A phenylalanine sits at the heart of this site, on a helix that leads into an accessible strand. The target is an ABM domain-containing protein from Actinomycetes, and the binder is a nanobody, numbered sequentially rather than by an antibody scheme. Nothing has been assayed: the structures and all effects on binding are a model's predictions.

Target: MPYAVIARYRVAPEDTAVVRAALEKMRTHTLREPGNLLYILHTDPADPAIFTIYEQYADESGFEAHKNTPHFAEHILGTIFPRLTERVVSFGSVLD

Starting nanobody: QVQLVETGGGLVQAGGSLRLSCATSGFSFSPWITGWYRQAPGKERELVASIETKPLFYYADSVKGRFTISRDNAKNTISLEMNSLKPDDTAVYYCNIDPNGPESKINWGQGTQVTVSS

In silico complex, binder last:
């Protein structure tokens, strides 16, 4: 069953542009990972400083491999995480 | 309340070495601690080194060859061995957890000050 990750990030308003750019680069590289099935970026219609990322992987090992990539270290760990004021991450198995 | 606790900072001369350590202060669980960050006065916090679930490590270009991250899996602690220190390494050093792991309630700790004199 596909493994789903739902990440919700909040940043300071002044960081919105740099975080959005990093997420777009993340999407480009992540969609090329053999284990990734989808990587969808969202903003909150009422607050552009709130992002939601919906991700699916072939299985949990695909998500573990994703976290062990150079683009994860550069964009998630290096650019985005130091600027987060809030994060919530949820996991799921996709139901048939 | 669980907090991240960084230790091992101090004042050293350029070319010197320090070893930083990171653990939790709580009793209820040991979160998966993955990385070291630093923040110099007036600068943004930056990633220095990370260790995920694989042997592949990340190091910022400015510290490659001088810093080594390591993990003690039995204690779920990480260390940063810093050699050949430069004045530009002066900063407060912080550890933190996997940002895409299940624990979302751990916040930045107080950090540990590293000061490198010329």
């Amino acid at each position: 069953m596909p493994y789903a990750v739902i990440a919700r990030y909040r940043v300071a308003p002044e960081d919105t542009a740099v975080v959005r750019a990093a997420l777009e680069k993340m999407r480009t590289h992540t969609l090329r990972e053999p284990g990734n099935l989808l990587y969808i970026l969202h903003t909150d219609p009422a607050d552009p400083a709130i992002f939601t990322i919906y991700e699916q992987y072939a299985d949990e090992s695909g998500f573990e491999a994703h976290k062990n990539t150079p683009h994860f270290a550069e964009h998630i760990l290096g650019t985005i995480f130091p600027r987060l004021t809030e994060r919530v991450v949820s996991f799921g198995s996709v139901l048939d | 309340q669980v907090q991240l606790v960084e230790t091992g900072g101090g004042l050293v001369q350029a070319g010197g070495s320090l070893r930083l350590s990171c653990a939790t202060s709580g009793f209820s669980f040991s979160p998966w601690i993955t990385g070291w960050y630093r923040q110099a006065p007036g600068k943004e916090r930056e990633l220095v080194a990370s260790i995920e679930t694989k042997p592949l490590f990340y190091y910022a270009d400015s510290v490659k060859g001088r810093f080594t991250i390591s993990r003690d899996n039995a204690k779920n602690t990480i260390s940063l061995e810093m050699n050949s220190l430069k004045p530009d390494d002066t900063a407060v050093y912080y550890c933190n957890i996997d940002p895409n792991g299940p624990e979302s309630k751990i916040n930045w700790g107080q950090g540990t000050q590293v000061t490198v004199s010329s």

That phenylalanine, target F81, starts out against binder Y37, N96 and P99. The nanobody's framework lies over target L77, G78 and P82, its E44 forms a salt bridge with target R83, and CDR3 reaches the strand at target R87. Every swap is made in the binder, on the best design so far, the incumbent.

## Trial 1: CDR3

I97→D + P99→F replaces an isoleucine that grazes target F81 and R87, and a proline that rests on target L77 and F81 while hydrogen bonding to R87 through its backbone. The variant ranks worse. It has no reliable pose, so contacts cannot tell us why.

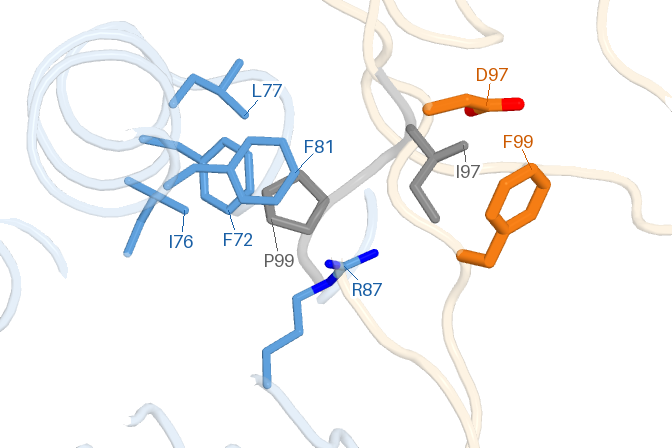
I97→D + P99→F laid onto the earlier pose near target L77, F81 and R87, with old side chains gray, new ones orange and target residues blue. Dashes in these pictures mark polar contacts in a single prediction; the discussion ignores those that don't recur across predictions.

## Trial 2: CDR2 and CDR3

In S50→T + P102→Y, the serine only brushes target A73 and L77, and the proline has no lasting contact. Predicted affinity is about the same. T50 now leans on target L77, and binder I33 on target F72, but Y102 finds no partner. The starting design stays.

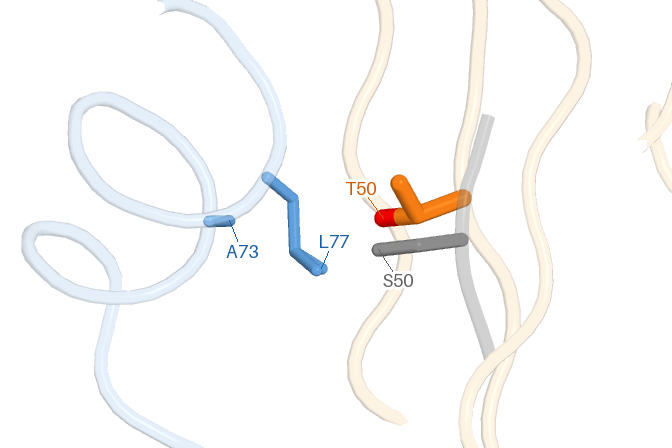
S50→T beside target A73 and L77.

## Trial 3: Adjacent CDR3 positions

D98→E + P99→N lengthens an acid at the edge of target R87 and replaces the proline on target L77 and F81. The pair is expected to reduce affinity. No trustworthy pose emerges, though polar groups plausibly suit this greasy patch poorly.

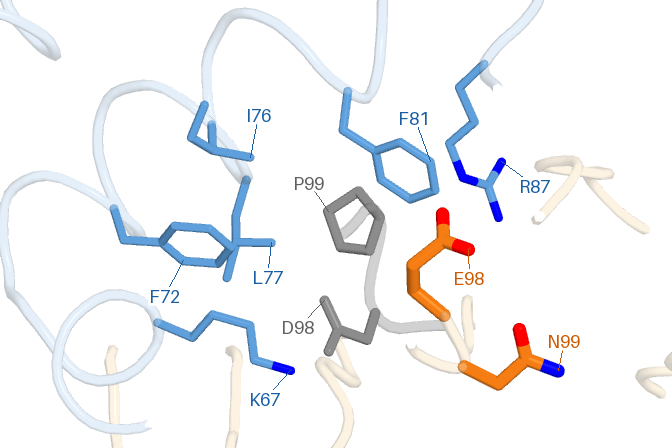
D98→E + P99→N laid onto the earlier pose near target L77, F81 and R87.

## Trial 4: The loop glutamates

E52→R + E103→D reverses a charge that skims target K67, N68, F72 and L77, and shortens a residue whose backbone bonds to target R87. Predicted affinity is lower. The pose is uncertain, but an arginine near target K67 could be repelled.

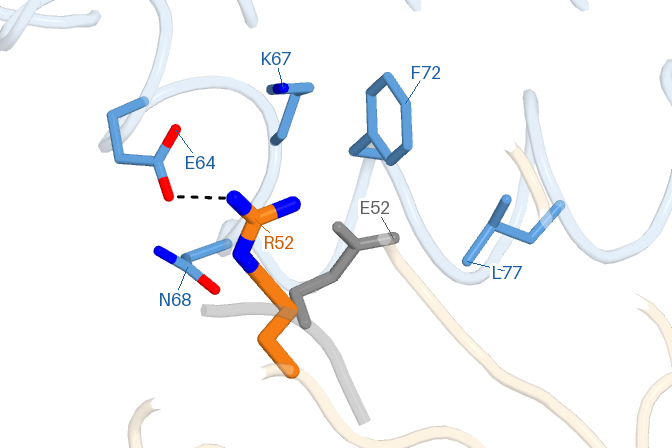
E52→R near target E64, K67 and N68.

## Trial 5: Positions 52 and 100

E52→R + N100→H combines that charge reversal with a change to an asparagine loosely facing target F63, K67, F72, V89 and F91. This too ranks worse, without a dependable pose. Suspicion falls on the shared R52, although it is never tested alone.

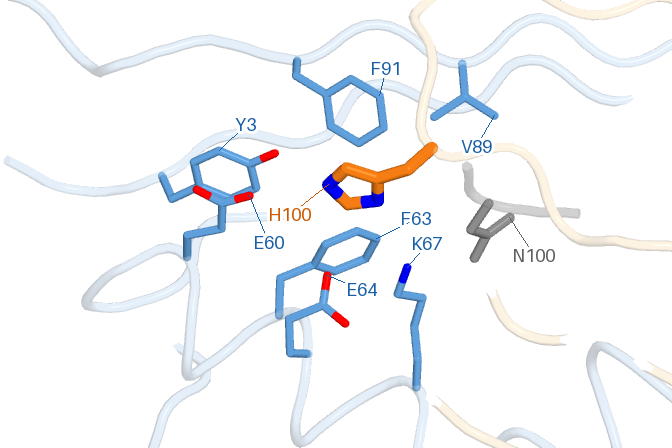
N100→H laid onto the earlier pose among target F63, K67, V89 and F91.

## Trial 6: Positions 57 and 98

F57→T + D98→F removes a ring with no steady target contact and puts one where aspartate just reaches target R87. Predicted affinity is far higher, and both swaps enter the incumbent.

F98 settles against target F81, which binder N96 leaves, while binder N100 gains target F91 and binder I106 gains target T85. T57 stays clear of the target, so trading a charge for aromatic packing is the likelier cause, though the swaps are not separated.

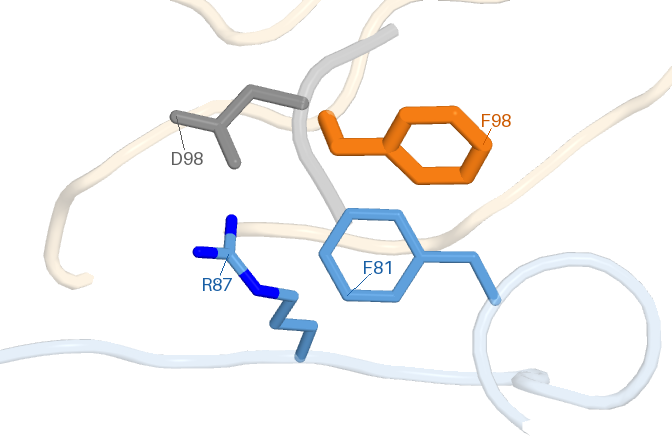
D98→F beside target F81 and R87, with the old binder laid onto the new pose.

## Trial 7: Positions 58 and 100

Y58→R + N100→V changes the residues lying on target A73 and F91, respectively. The ranking hardly moves, and the incumbent stays. Each new side chain keeps its predecessor's partner and binder I33 picks up target F72, suggesting some tolerance at both positions.

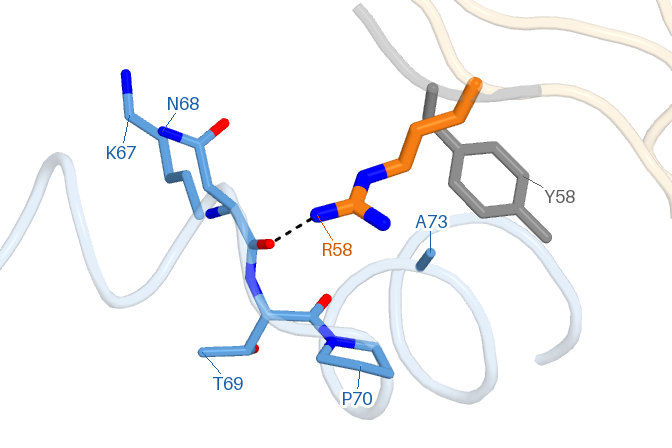
Y58→R near target K67, N68 and A73.

## Trial 8: Positions 58 and 106

Y58→R + I106→L alters the tyrosine on target A73 and an isoleucine that lies along target L84, T85 and E86, pairing backbones with T85. Predicted affinity is lower. R58 shifts to target N68 and the backbone of target K67. L106 keeps the backbone bond but now presses on target L84 and R87; isoleucine's β-branching may suit strand pairing better.

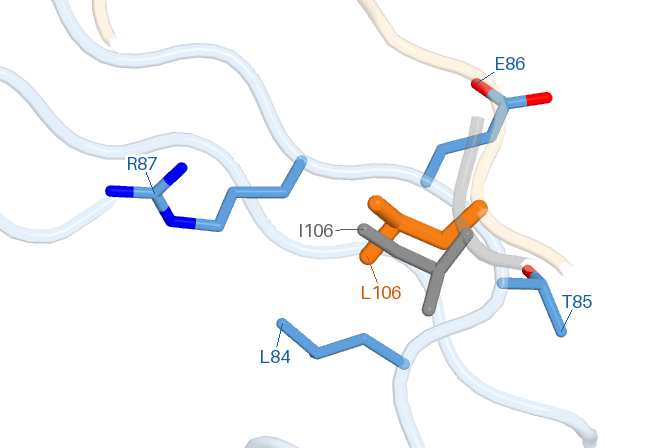
I106→L along target L84 to R87.

## Trial 9: Positions 56 and 104

L56→I + S104→G involves a leucine against target N68 and a serine bonded backbone to backbone with target R87. The variant ranks better and becomes the incumbent. Both interactions persist, so contacts do not explain the gain. Glycine may let the loop meet the strand with less strain.

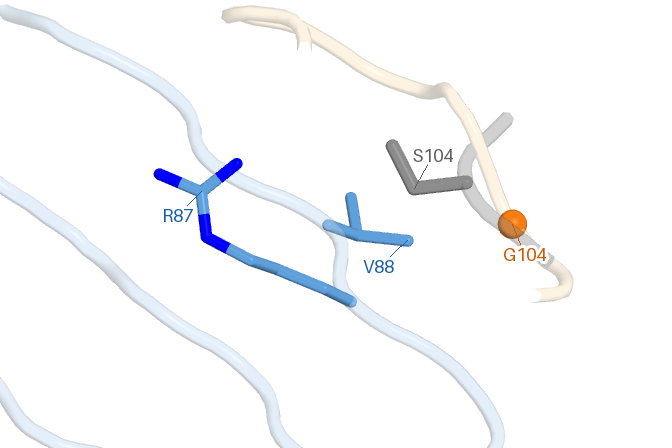
S104→G beside target R87 and V88.

## Trial 10: A pair of arginines

K54→R + P99→R replaces a lysine salt-bridged to target E64 and the proline whose backbone bonds to target R87. Together they are expected to reduce affinity. R99 preserves its bond whereas R54 loses touch with the target, which points to the missing salt bridge.

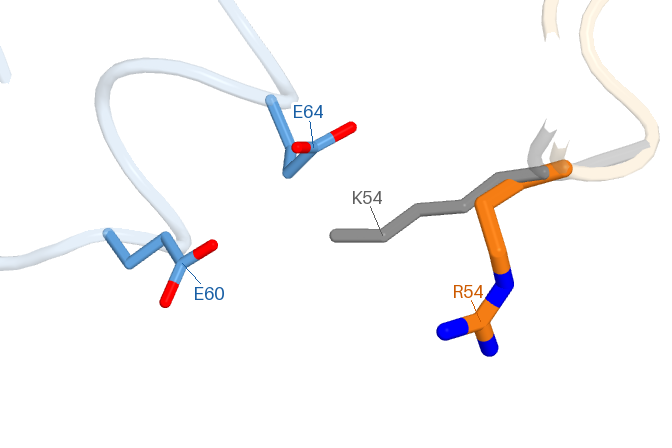
K54→R near target E60 and E64.

## Trial 11: Glycines and a leucine

S50→G + N100→G + I106→L affects a faint contact with target L77, packing against target F91, and the isoleucine spanning target L84 to R87. The result ranks worse. G50 disengages, G100 only grazes the strand and L106 leaves target R87. Lost packing probably outweighs a new backbone bond from binder F98 to that arginine.

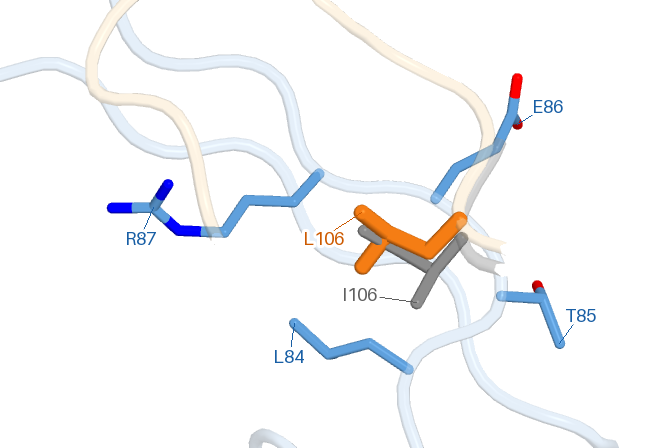
I106→L against target L84, T85, E86 and R87.

## Trial 12: Positions 99 and 106

P99→R + I106→F enlarges residues whose backbones bond to target R87 and T85, respectively. Predicted affinity is far lower. F106 makes no steady contact, and R99 scarcely reaches target R87. Binder G101 and G104 lose their backbone bonds to target V89 and R87, and binder E44 loses its salt bridge. The ring may be prying the loop off the strand.

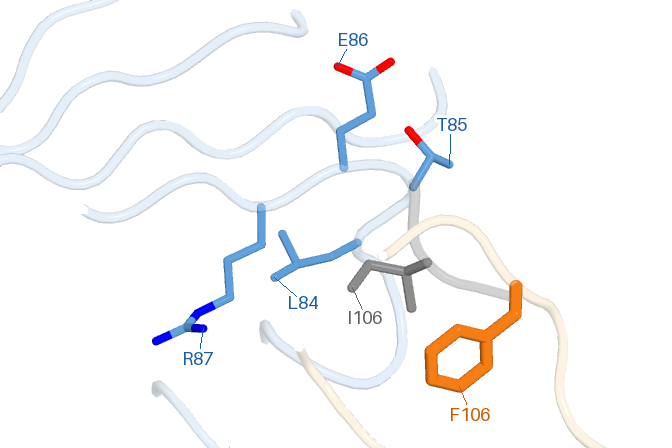
I106→F near target L84 to R87.

## Trial 13: Across CDR3

F98→V + E103→W + K105→A changes the ring on target F81, a glutamate brushing target R87 and a lysine brushing target T85 and E86. The variant ranks far worse. W103 spreads over target R8, R10 and E86 to V88, V98 touches target F81 and R87, and A105 stays peripheral. Losing the ring at 98 may be costly, or tryptophan may distort the loop despite its contacts.

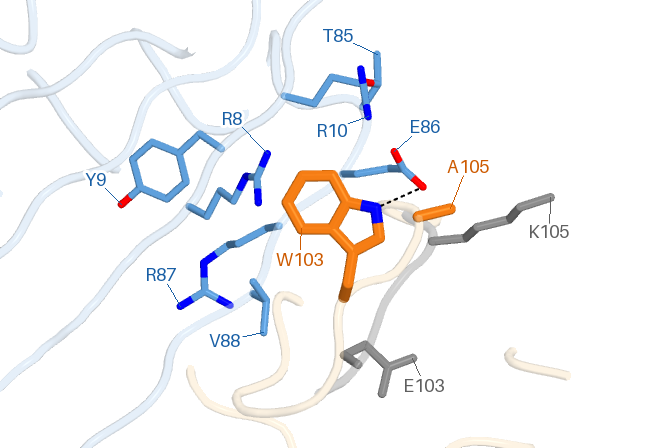
E103→W + K105→A near target R8, R10 and T85 to V88, with the old binder laid onto the new pose.

## Trial 14: Along the strand

G104→R + I106→F replaces residues paired with the backbone of target R87 and T85. It is expected to reduce affinity sharply. F106 still covers target L84 to R87, yet those backbone bonds vanish, as does binder G101's to target V89. Side-chain packing apparently cannot substitute for strand pairing.

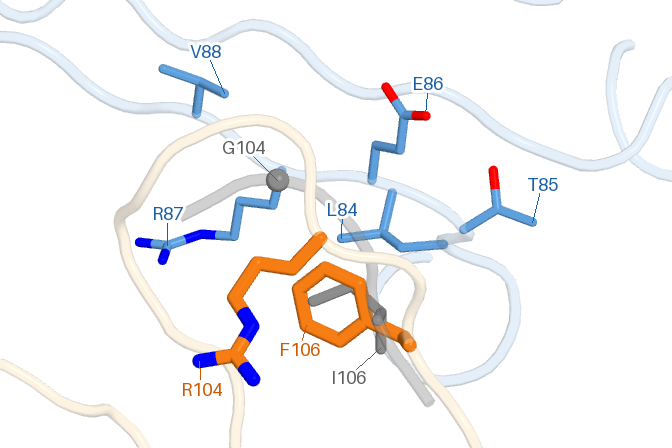
G104→R + I106→F along target L84 to V88.

## Trial 15: The aromatics at 58 and 98

Y58→T + F98→Y alters the rings on target A73 and F81. Predicted affinity is essentially unchanged, and neither swap is kept. T58 adds target L77, while Y98 retains target F81, hydrogen bonds to its backbone and reaches target L84 and R87. The cost of desolvating a hydroxyl may offset these additions.

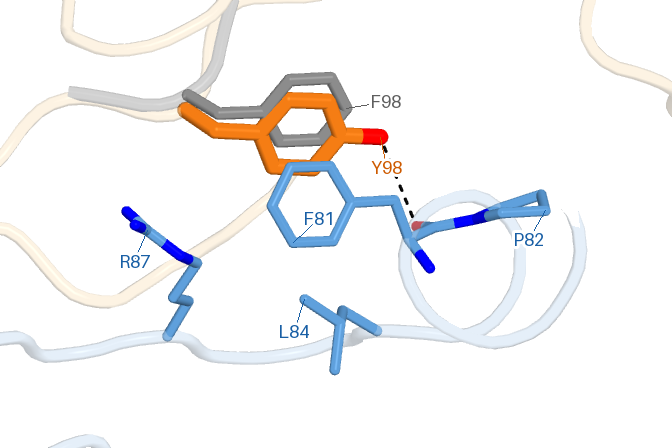
F98→Y among target F81, P82, L84 and R87.

## Trial 16: The middle of CDR3

In G101→Y + E103→V, the glycine pairs backbones with target V89 and the glutamate skims target R87. Predicted affinity is much lower. Y101 loses that bond and merely grazes target V89, while V103 remains marginal. The loop may need a conformation that glycine adopts most easily.

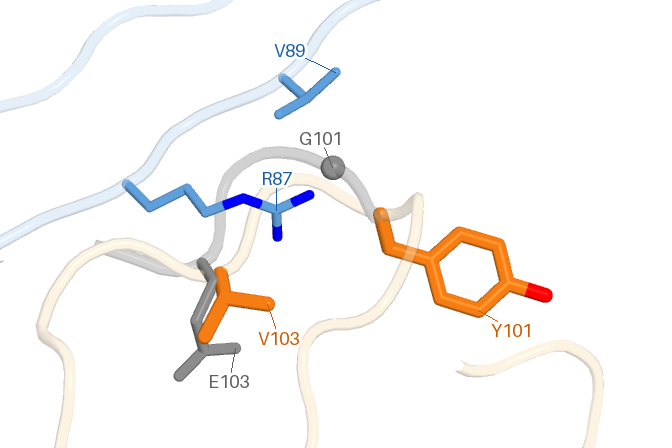
G101→Y + E103→V beside target R87 and V89.

## Trial 17: The CDR3 glycines

G101→Y + G104→H gives side chains to the glycines bonded to target V89 and R87. This ranks far worse. H104 keeps its bond, but Y101 trades its own for contact with target F91. Binder E52 also loses a salt bridge to target K67, and binder E103 approaches the like-charged target E86. Y101 is again a likely, though unisolated, cause.

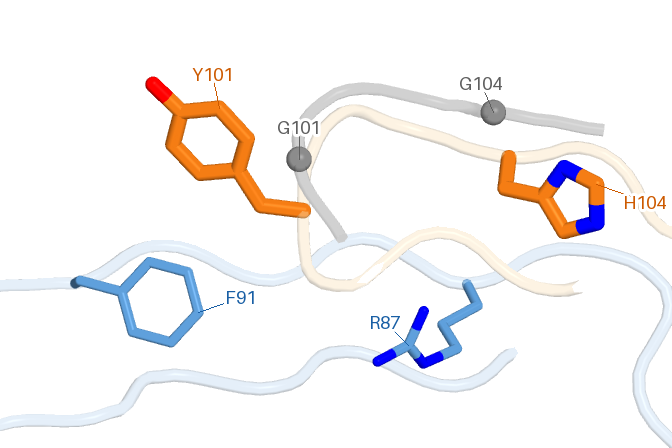
G101→Y + G104→H near target R87 and F91, with the old binder laid onto the new pose.

## Trial 18: Redistributing charge

E52→S + P99→R + N100→D changes a glutamate that bridges to target K67 but sits near the acidic target E64, the proline bonded to target R87, and the asparagine on target F91. The set is expected to enhance affinity greatly, and all three are carried forward.

D100 forms salt bridges with target K67 and R87 while resting on target V89 and F91. S52 hydrogen bonds to target N68, and R99 keeps the backbone bond. In effect, an acid moves from a mixed-charge neighborhood to a spot between basic residues. That probably outweighs binder E44 nearing target D15 and binder W108 leaving target P82, but no single swap can be credited.

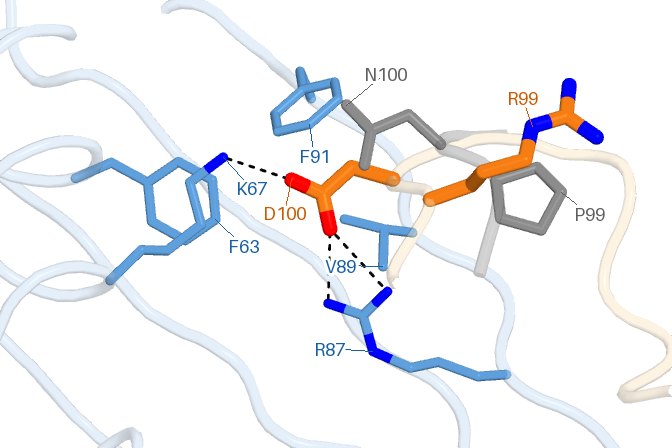
P99→R + N100→D among target K67, R87, V89 and F91.

## Trial 19: Positions 54 and 98

K54→S + F98→W replaces a lysine now against target N68 and a ring now enclosed by target F72, I76, L77, F81 and R87. Predicted affinity is lower. S54 hydrogen bonds to target N68, and W98 keeps every partner except target I76. The indole may fit less snugly, or the lysine's charge may be missed.

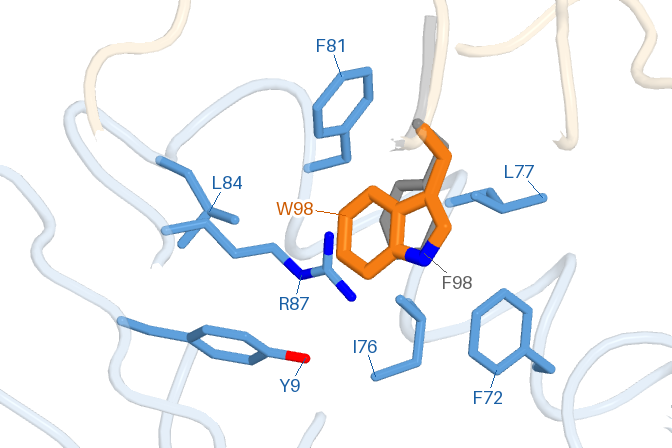
F98→W among target F72, I76, L77, F81 and R87.

## The resulting design

The best design is that of trial 18, which ranks far better than the start. It carries E52→S + L56→I + F57→T + D98→F + P99→R + N100→D + S104→G.

Final nanobody: QVQLVETGGGLVQAGGSLRLSCATSGFSFSPWITGWYRQAPGKERELVASISTKPITYYADSVKGRFTISRDNAKNTISLEMNSLKPDDTAVYYCNIFRDGPEGKINWGQGTQVTVSS

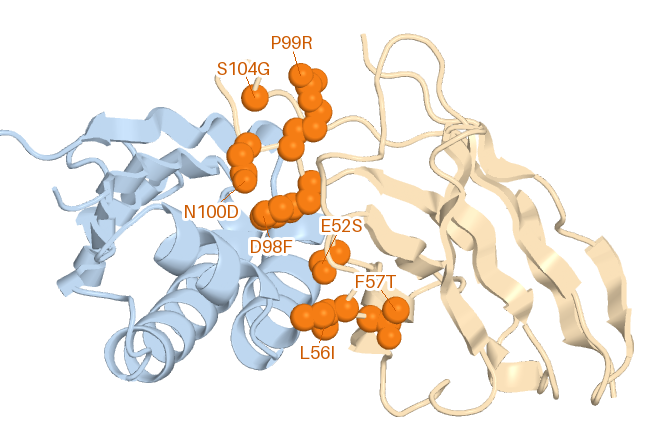
The final complex, with the target pale blue, the binder pale orange and side chains that differ from the start as orange spheres.

## What this target wants

On the helical side, the predictions favor hydrophobic cover for target L77, F81 and P82, supplied by framework Y37, L47 and W108 and an aromatic at binder 98. Phenylalanine fits there and tyrosine appears tolerated, whereas variants with valine or tryptophan rank worse.

Along the strand, they favor backbone pairing from binder G101, G104 and I106 to target V89, R87 and T85. That means keeping the glycines and the β-branched isoleucine, since every variant with a bulky replacement at these positions ranks far worse.

For charge, the preferred arrangement is aspartate at binder 100, between target K67 and R87, with a small polar residue at binder 52 and lysine retained at 54. Arginine at 52 or 54 looks best avoided, as does extra side-chain contact bought at the expense of backbone pairing.